# Side-chain replacements in a nanobody modelled against ribonuclease VapC

Target, ribonuclease VapC from Pseudomonadota: MKVVLDTNVLSELVKPTPNASVSQMILDAPVGSLFASEVTRYELRYGALMHPRPEHLWARIQALILPIPTWLNVTAEISERTAVIAAALDRRGLPIGAIDPFIAATALVLGCPVVTRNVRHFEIIDGLQVIDWHLER

Starting binder, a 115-residue nanobody (VHH): QVQLVESGGALVQPGGSLRLSCAASGFEEIILAMRWYRQAPGKEREWVAGMFVDSGFTSYEDSVKGRFTISRDDARNTVYLQMNSLKPEDTAVYYCNVLDQKNYWGQGTQVTVSS

Here is the predicted structure of the unmutated complex.
């Protein structure tokens, strides 16, 4: 089963004690089943740049995170789907920030679930299957 | 050039033991994780065990927990699969894999468990 990994799932692997369930789900994932949007690469790089030891954290991210998923560009189709999602949520008074709609649109265009700790942001999006690997023990 | 070479496959009786080795060479970057897969005749390749190299975290498919142990030689880019209490259903070609979007595989080593 293919999945799109949210930034907060991938970032587990650079923590001092990564969540065991997330680690197991990545290790036992079928080959070629793990995907991430390039907007997640942006979030990871930005987070490292804001860290007290930017070069150290980025080196860890490059070694421990970047090789895991197949990275997906933000295509025209994904950009347009993102706008539809974000506009619909704004009209409902339920905005989920600037980045999460891109991740949701990527998962919808690919036809697969999103894996995230932030279930509340994604579960309100029509047609999107949401999985939380942090709650699997 | 990147290479993964498995070894240690053999014919063994039920209840026996084997140790498989996977030697990795030609990697310029740090290897993130190494995994063992197996493929029985007429079946799809399935995950067996894995290890994150940095943290030492290991995980096992349910049917091999307690019987198989994955380990690493810190002095070498070599990962082992110690296989104990072998059963006929463990008969398969065993493959080593590096967890990487580039999908590196070895050529496999045959394990046959039969009376």
């Amino acid at each position: 089963m293919k999945v799109v990994l949210d930034t907060n799932v991938l970032s587990e692997l650079v923590k001092p004690t990564p969540n065991a369930s997330v680690s197991q789900m990545i290790l036992d994932a079928p080959v070629g089943s793990l995907f991430a949007s390039e907007v997640t690469r942006y979030e990871l790089r930005y987070g490292a740049l804001m860290h007290p030891r930017p070069e150290h954290l980025w080196a860890r991210i490059q070694a421990l995170i970047l090789p895991i998923p197949t990275w997906l560009n933000v295509t025209a189709e994904i950009s347009e789907r993102t706008a539809v999602i974000a506009a619909a949520l704004d009209r409902r008074g339920l905005p989920i920030g600037a980045i999460d709609p891109f991740i949701a649109a990527t998962a919808l265009v690919l036809g697969c679930p999103v894996v995230t700790r932030n279930v509340r942001h994604f579960e309100i999006i029509d047609g999107l299957q949401v999985i939380d690997w942090h709650l699997e023990r | 050039q990147v290479q993964l070479v498995e070894s240690g496959g053999a014919l063994v009786q039920p209840g026996g033991s084997l140790r498989l080795s996977c030697a990795a060479s030609g990697f310029e970057e740090i290897i993130l994780a190494m995994r063992w897969y197996r493929q029985a005749p007429g079946k799809e390749r399935e995950w067996v065990a894995g290890m994150f190299v940095d943290s030492g975290f290991t995980s096992y498919e349910d049917s091999v927990k307690g019987r198989f142990t994955i380990s690493r030689d810190d002095a070498r880019n070599t990962v082992y699969l110690q296989m104990n209490s072998l059963k006929p259903e463990d008969t398969a070609v065993y493959y080593c894999n590096v967890l990487d979007q580039k999908n590196y595989w070895g050529q496999g080593t045959q394990v046959t468990v039969s009376s």

The site comprised helical target residues, including L13, A20, S23, Q24, I26, L27, D28, R60 and L64, and loop residues A29, V31, P67 and I68. The binder met it with all three CDR loops and part of its framework. All structures and binding effects reported here were computed, not measured.

Numbering is sequential along each chain rather than by an antibody scheme. Replacements were always in the binder. Each variant was built on and compared with the reference, the best design up to that point.

## A33->I

A33, in CDR1, only grazed target L27. With A33->I, the binder was predicted to rank far above the starting design, and it became the reference.

I33 packed against L27, probably filling space that alanine left open. Nearby, binder L32 gained contact with target P67, and binder L99 with target I68. Binder R35 moved a backbone hydrogen bond from target A29 to I26 and stopped packing against L27, while binder Q101 lost its backbone bond to P67.

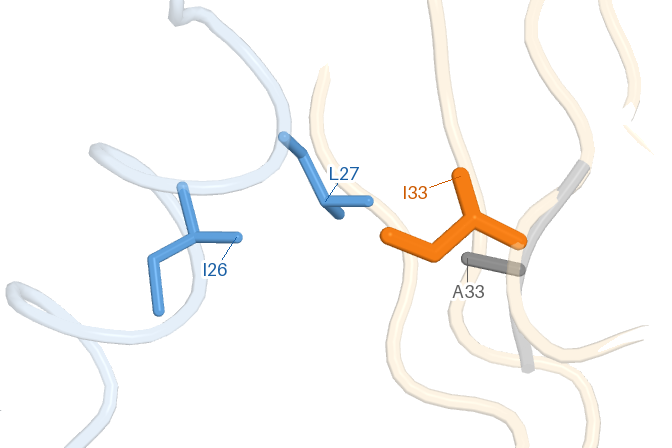
A33->I beside target I26 and L27, with the old side chain gray, the new one orange and target residues blue. Throughout, dashed lines are the polar contacts of just the one model drawn; the description keeps to bonds found in a majority of the models.

## L32->F

L32, in CDR1, lay against target L64, P67 and I68. Predicted binding deteriorated sharply after L32->F.

F32 touched A63 and P67 but left L64 and I68. Binder R35 lost its bond to target I26, and binder L99 its contact with I68. The ring was probably too bulky for this nonpolar patch.

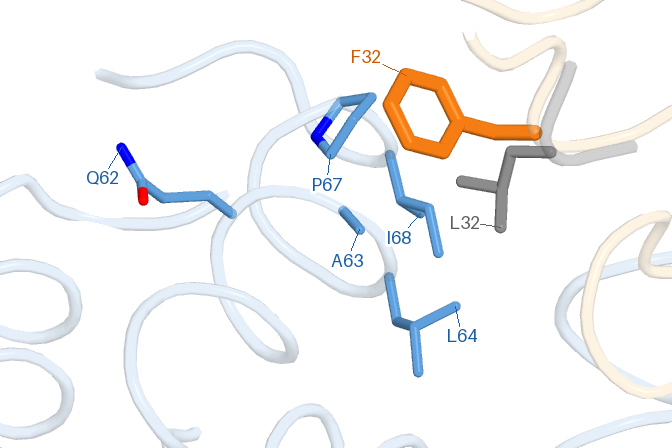
L32->F with target A63, L64, P67 and I68.

## L32->F + I33->M

L32 covered target L64, P67 and I68, and its neighbor I33 met L27. The pair of replacements was predicted to make the binder hold the target much less tightly.

F32 retained only I68, while M33 still reached L27. Binder Q101 gained backbone bonds to target L66 and P67, but R35 again lost its bond to I26. Because L32->F was already damaging alone, the effect of methionine remained unclear.

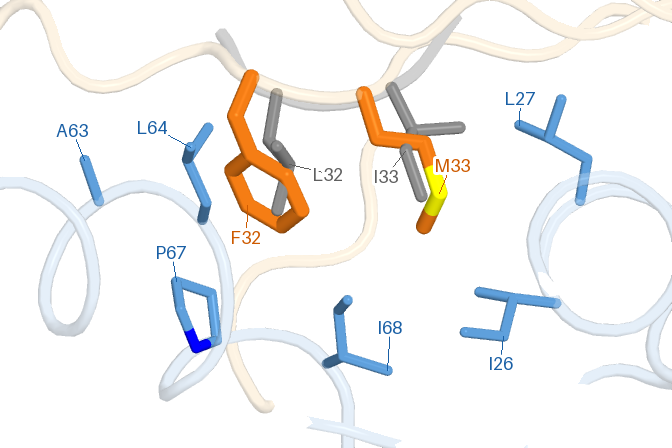
L32->F + I33->M with target I26, L27, L64, P67 and I68.

## L32->T + D100->E

L32 rested on the target's L64, P67 and I68 patch, and D100, in CDR3, brushed P67. Compared with the reference, this variant showed essentially no change in computed affinity.

T32 kept L64 and I68, lost P67 and hydrogen-bonded to the A63 backbone. E100 made no lasting contact. The new bond may have offset the smaller nonpolar surface. Neither replacement was kept.

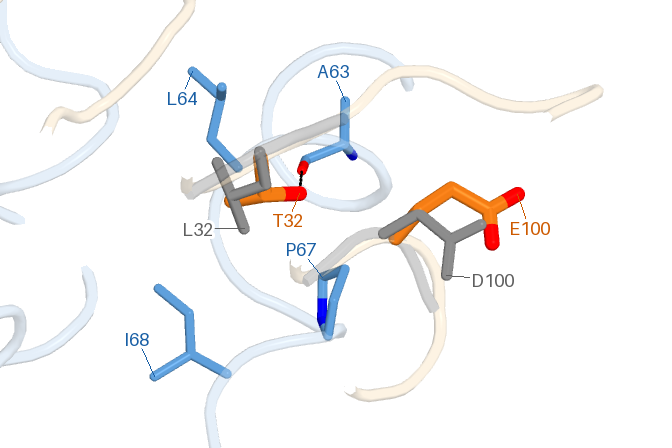
L32->T + D100->E with target A63, L64, P67 and I68.

## I33->E + F57->M

I33 contacted target L27, and F57, in CDR2, spanned A20, S23, Q24 and L27. The modelled result was a large loss in affinity.

The complex could not be placed reliably, so its contacts were unknown. A carboxylate beside leucine and the loss of a broad ring were both plausible causes.

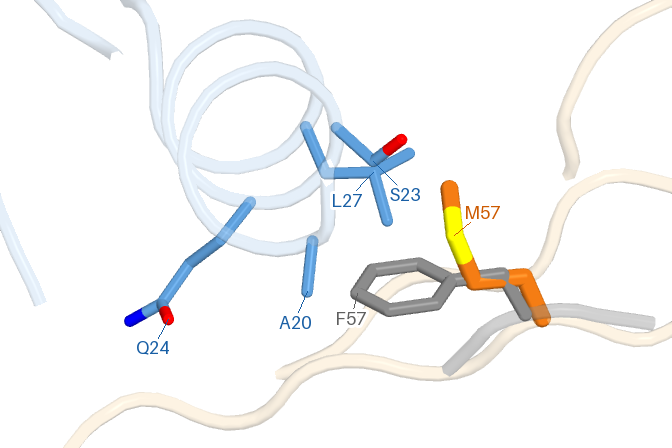
F57->M, with the variant laid onto the earlier design's pose, near target A20, S23, Q24 and L27.

## F52->W + L99->F

F52, in CDR2, sat among target L13, S23, I26 and L27, while L99, in CDR3, touched I68. With both enlarged, the binder was predicted to rank far below the reference.

W52 hydrogen-bonded to the S23 backbone and extended to I68, and F99 added P67. Binder L32 lost I68. The new contacts did not explain the decline, although crowding around I68 may have contributed.

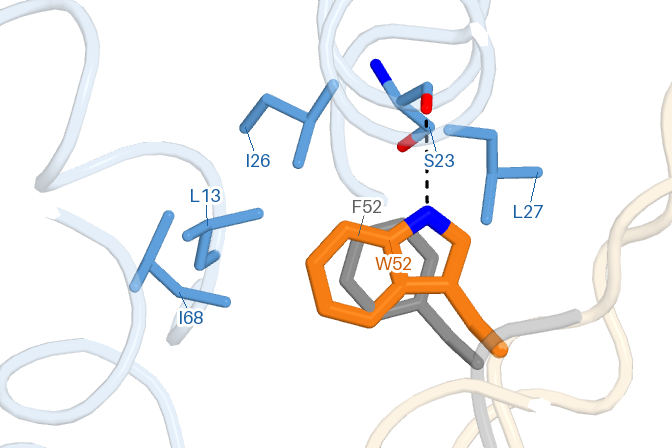
F52->W with target L13, S23, I26, L27 and I68.

## R35->L + D54->P

R35, in CDR1, hydrogen-bonded to the backbone of target I26 and L27, and D54, in CDR2, lay against L64. Computed binding deteriorated severely.

No dependable binding geometry emerged. Leucine's side chain cannot donate hydrogen bonds, and proline may have distorted CDR2, but the two effects were not separable.

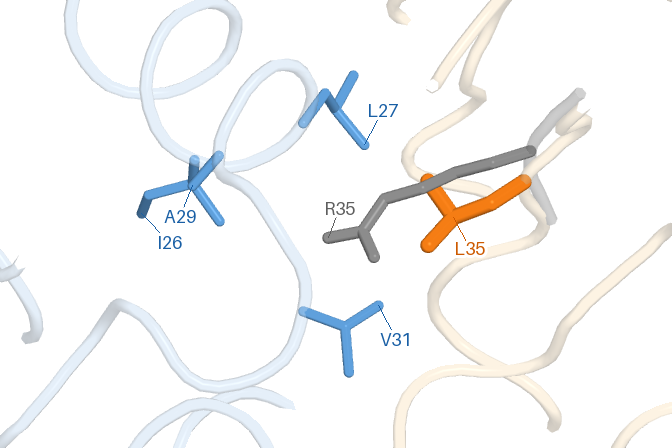
R35->L with target I26, L27, A29 and V31.

## L32->V + N97->Q

L32 contacted target L64, P67 and I68, whereas N97, in CDR3, scarcely reached V31. These replacements were predicted to tighten binding, and both entered the reference.

V32 preserved leucine's contacts with a smaller side chain, and the longer Q97 packed against V31. A neater fit at either position could have produced the gain.

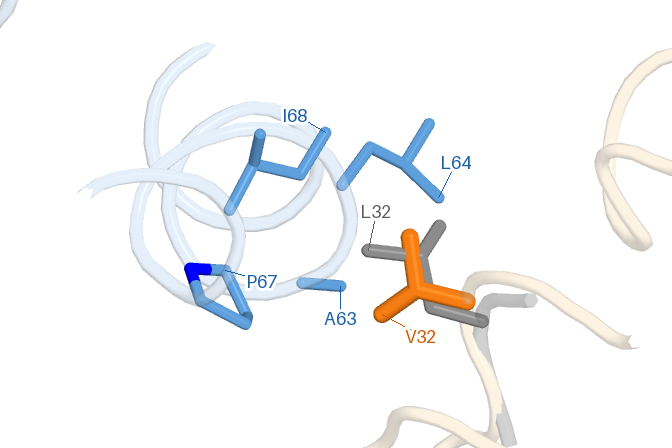
L32->V with target A63, L64, P67 and I68.

## I33->S + N103->D

I33 leaned on target L27, and N103, in CDR3, on V31. Relative to the reference, the variant showed a large predicted loss of affinity.

S33 hardly reached L27, and binder V32 lost target L64. D103 stayed against V31, and binder S59 gained a hydrogen bond to target D28. The loss fitted the earlier preference for isoleucine over a small residue, though the added charge may also have mattered.

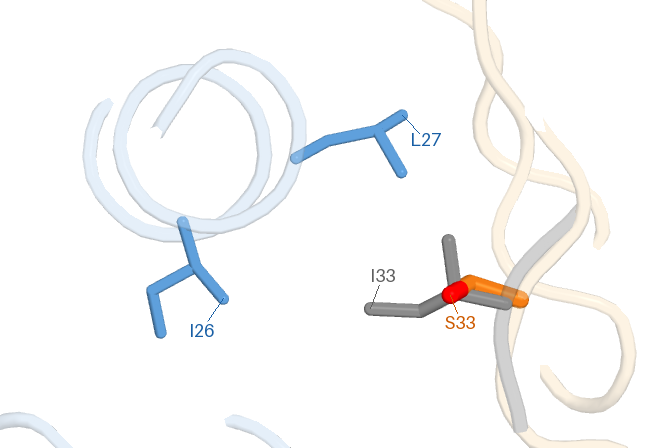
I33->S with target I26 and L27.

## G50->M + F52->W

G50, in CDR2, had marginal contact with target L27, next to where F52 met L13, S23, I26 and L27. The calculations pointed to a steep fall in affinity.

The binder's position on the target was uncertain. Enlarging both residues may have overfilled the space around L27.

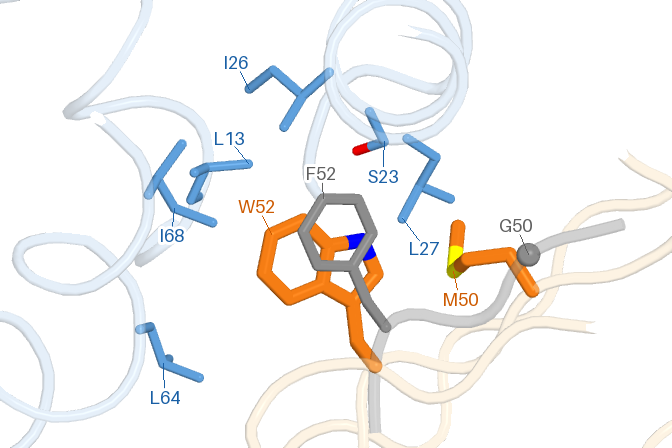
G50->M + F52->W with target L13, S23, I26 and L27.

## F52->R + S59->G

F52 covered target L13, S23, I26 and L27, and S59, also in CDR2, touched Q24. This variant was predicted to rank well beneath the reference.

The binder adopted a different pose. R52 met L27 and I68 but no longer L13, S23 or I26, and G59 only skimmed S23 and L27. A flexible, charged chain was probably a poor substitute for a ring on this mostly nonpolar surface.

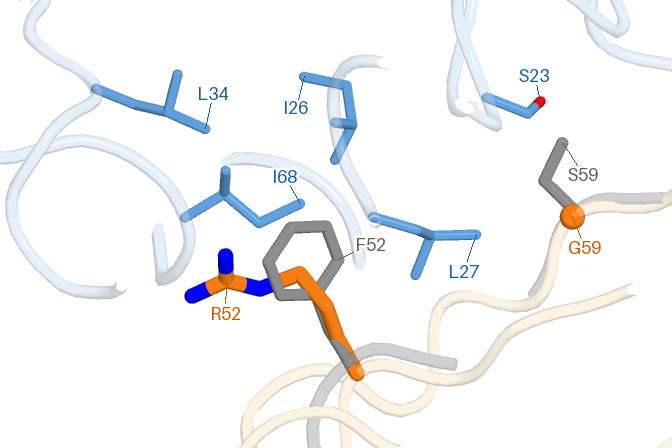
F52->R + S59->G, with the old binder laid onto the new pose, near target S23, I26, L27 and I68.

## R35->T + F52->W

R35 bonded to the target backbone at I26 and L27, and F52 packed against both residues, L13 and S23. Modelled binding worsened greatly.

No trustworthy pose was found. Threonine was probably too short to make arginine's bonds, but F52->W had appeared in other poor variants and could equally have been responsible.

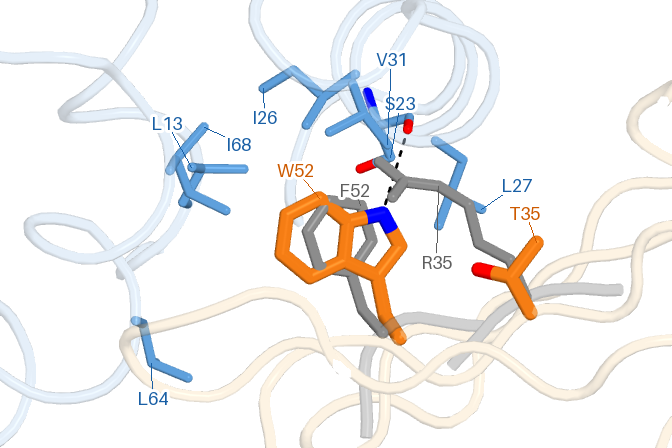
R35->T + F52->W with target L13, S23, I26 and L27.

## I30->T

I30, in CDR1, made only glancing contact with target A63. After I30->T, the binder was expected to hold the target about as tightly as before.

T30 had no persistent target contact, suggesting that isoleucine had contributed little at this edge of the interface. The replacement was not kept.

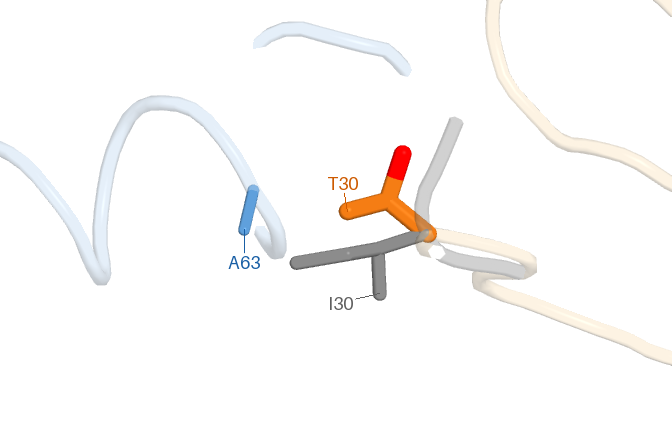
I30->T with target A63.

## I30->P + D100->S

I30 and D100 lay at the margins, just reaching target A63 and P67, respectively. Against the reference, the variant showed a gain in predicted affinity, and both replacements were carried forward.

P30 made no stable contact and S100 still only brushed P67, so contacts did not explain the gain. Proline may have stiffened CDR1, or removing the charge at 100 may have helped.

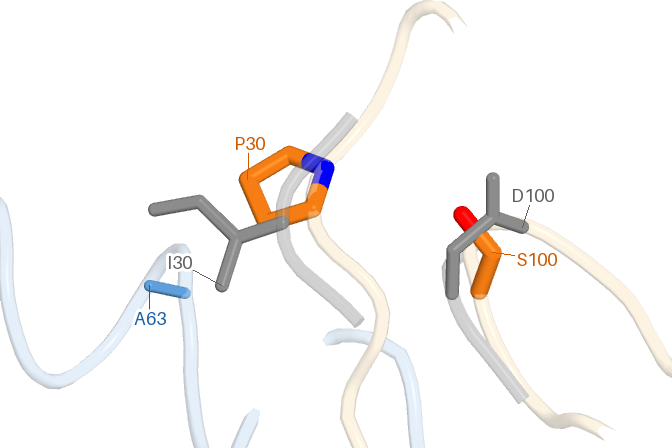
I30->P + D100->S with target A63.

## F57->L + S59->V

F57 lay across target A20, S23 and L27, and S59 contacted Q24. The predicted outcome was a major loss in affinity.

L57 kept only slight contact with S23, while V59 met Q24 and L27. Valine's extra contact apparently could not make up for the ring's coverage of the helix.

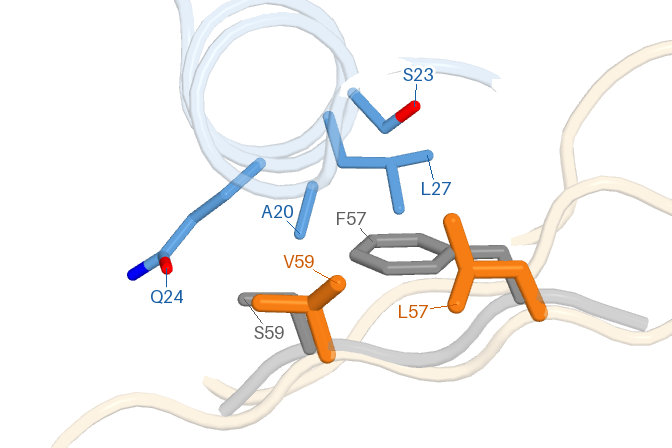
F57->L + S59->V with target A20, S23, Q24 and L27.

## F57->L + L99->R

F57 rested on target A20, S23 and L27, and L99 on I68. With these replacements, the binder ranked far below the reference in the predictions.

L57 shifted to target P18, and R99 traded I68 packing for a hydrogen bond to the P67 backbone. Binder V32 lost target L64, and binder D54 lost a salt bridge to target R60. Both ends of the site seemed to have loosened.

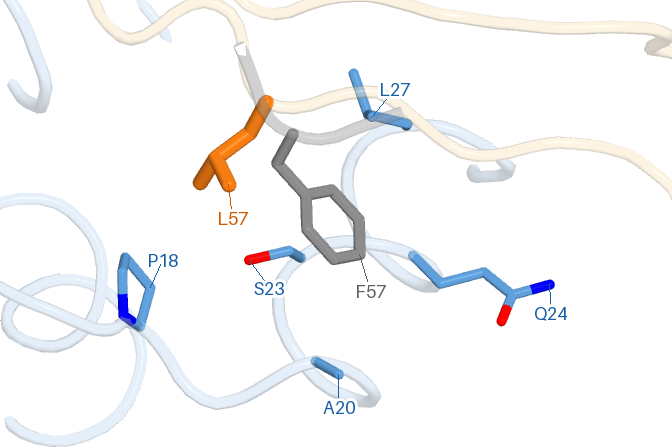
F57->L with target P18, A20, S23, Q24 and L27.

## F57->L + S59->D

F57 and S59 together covered target A20, S23, Q24 and L27. Predicted binding fell off sharply after both were replaced.

L57 contacted only S23. D59 kept Q24 but placed a negative charge near target D28, probably causing repulsion. The recurring losses with F57->L implicated leucine, although it was never tested alone.

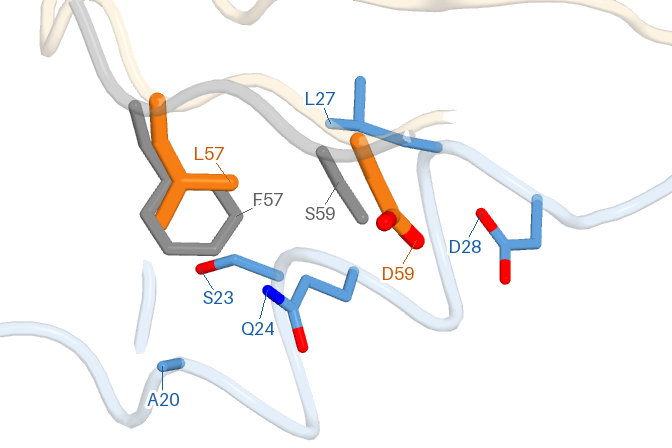
F57->L + S59->D with target A20, S23, Q24, L27 and D28.

## T58->F + N103->K

T58, in CDR2, grazed target L27, and N103 packed against V31. The pair was predicted to leave the binder much less tightly attached.

F58 came no more firmly into contact with L27, and K103 only skirted V31 and G32. Binder Q97 and framework W105 also lost V31. Disruption of this cluster was the likely cause, though neither replacement was isolated.

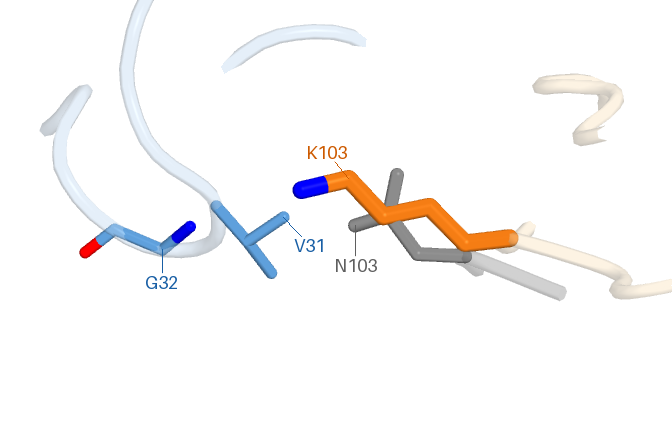
N103->K with target V31 and G32.

## The final design

The best design carried I30->P + L32->V + A33->I + N97->Q + D100->S. It was predicted to bind far better than the start, with a confidently modelled interface.

Final sequence: QVQLVESGGALVQPGGSLRLSCAASGFEEPIVIMRWYRQAPGKEREWVAGMFVDSGFTSYEDSVKGRFTISRDDARNTVYLQMNSLKPEDTAVYYCQVLSQKNYWGQGTQVTVSS

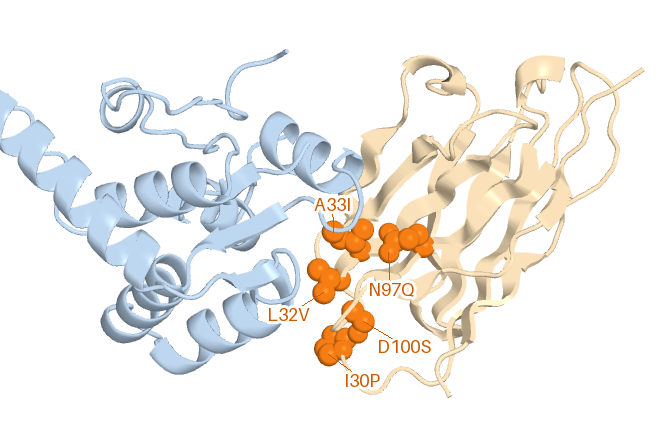
The whole final complex, with the target pale blue, the binder pale orange and side chains differing from the start as orange spheres.

## What the target wants from a binder

The predictions favored close nonpolar packing around target L27, supplied by binder I33, F52, F57 and framework W47. Isoleucine at 33 was the only gain traced to a single replacement. Phenylalanine was preferred at 52 and 57, and arginine at 35 for its bonds to the I26 and L27 backbone, although these positions were changed only in pairs.

At target L64, P67 and I68, the predictions favored a compact residue such as valine at binder 32, supported by L99 and by D54 paired with target R60. Target V31 was best served by binder Q97, N103 and W105 together. Peripheral positions 30 and 100 were more tolerant, with proline plus serine preferred.

The predictions argued against phenylalanine at 32, small or charged residues at 33, extra bulk or charge at 52, smaller side chains at 57, and an acid at 59 near target D28. Additional contacts often accompanied weaker predicted binding when established ones were lost.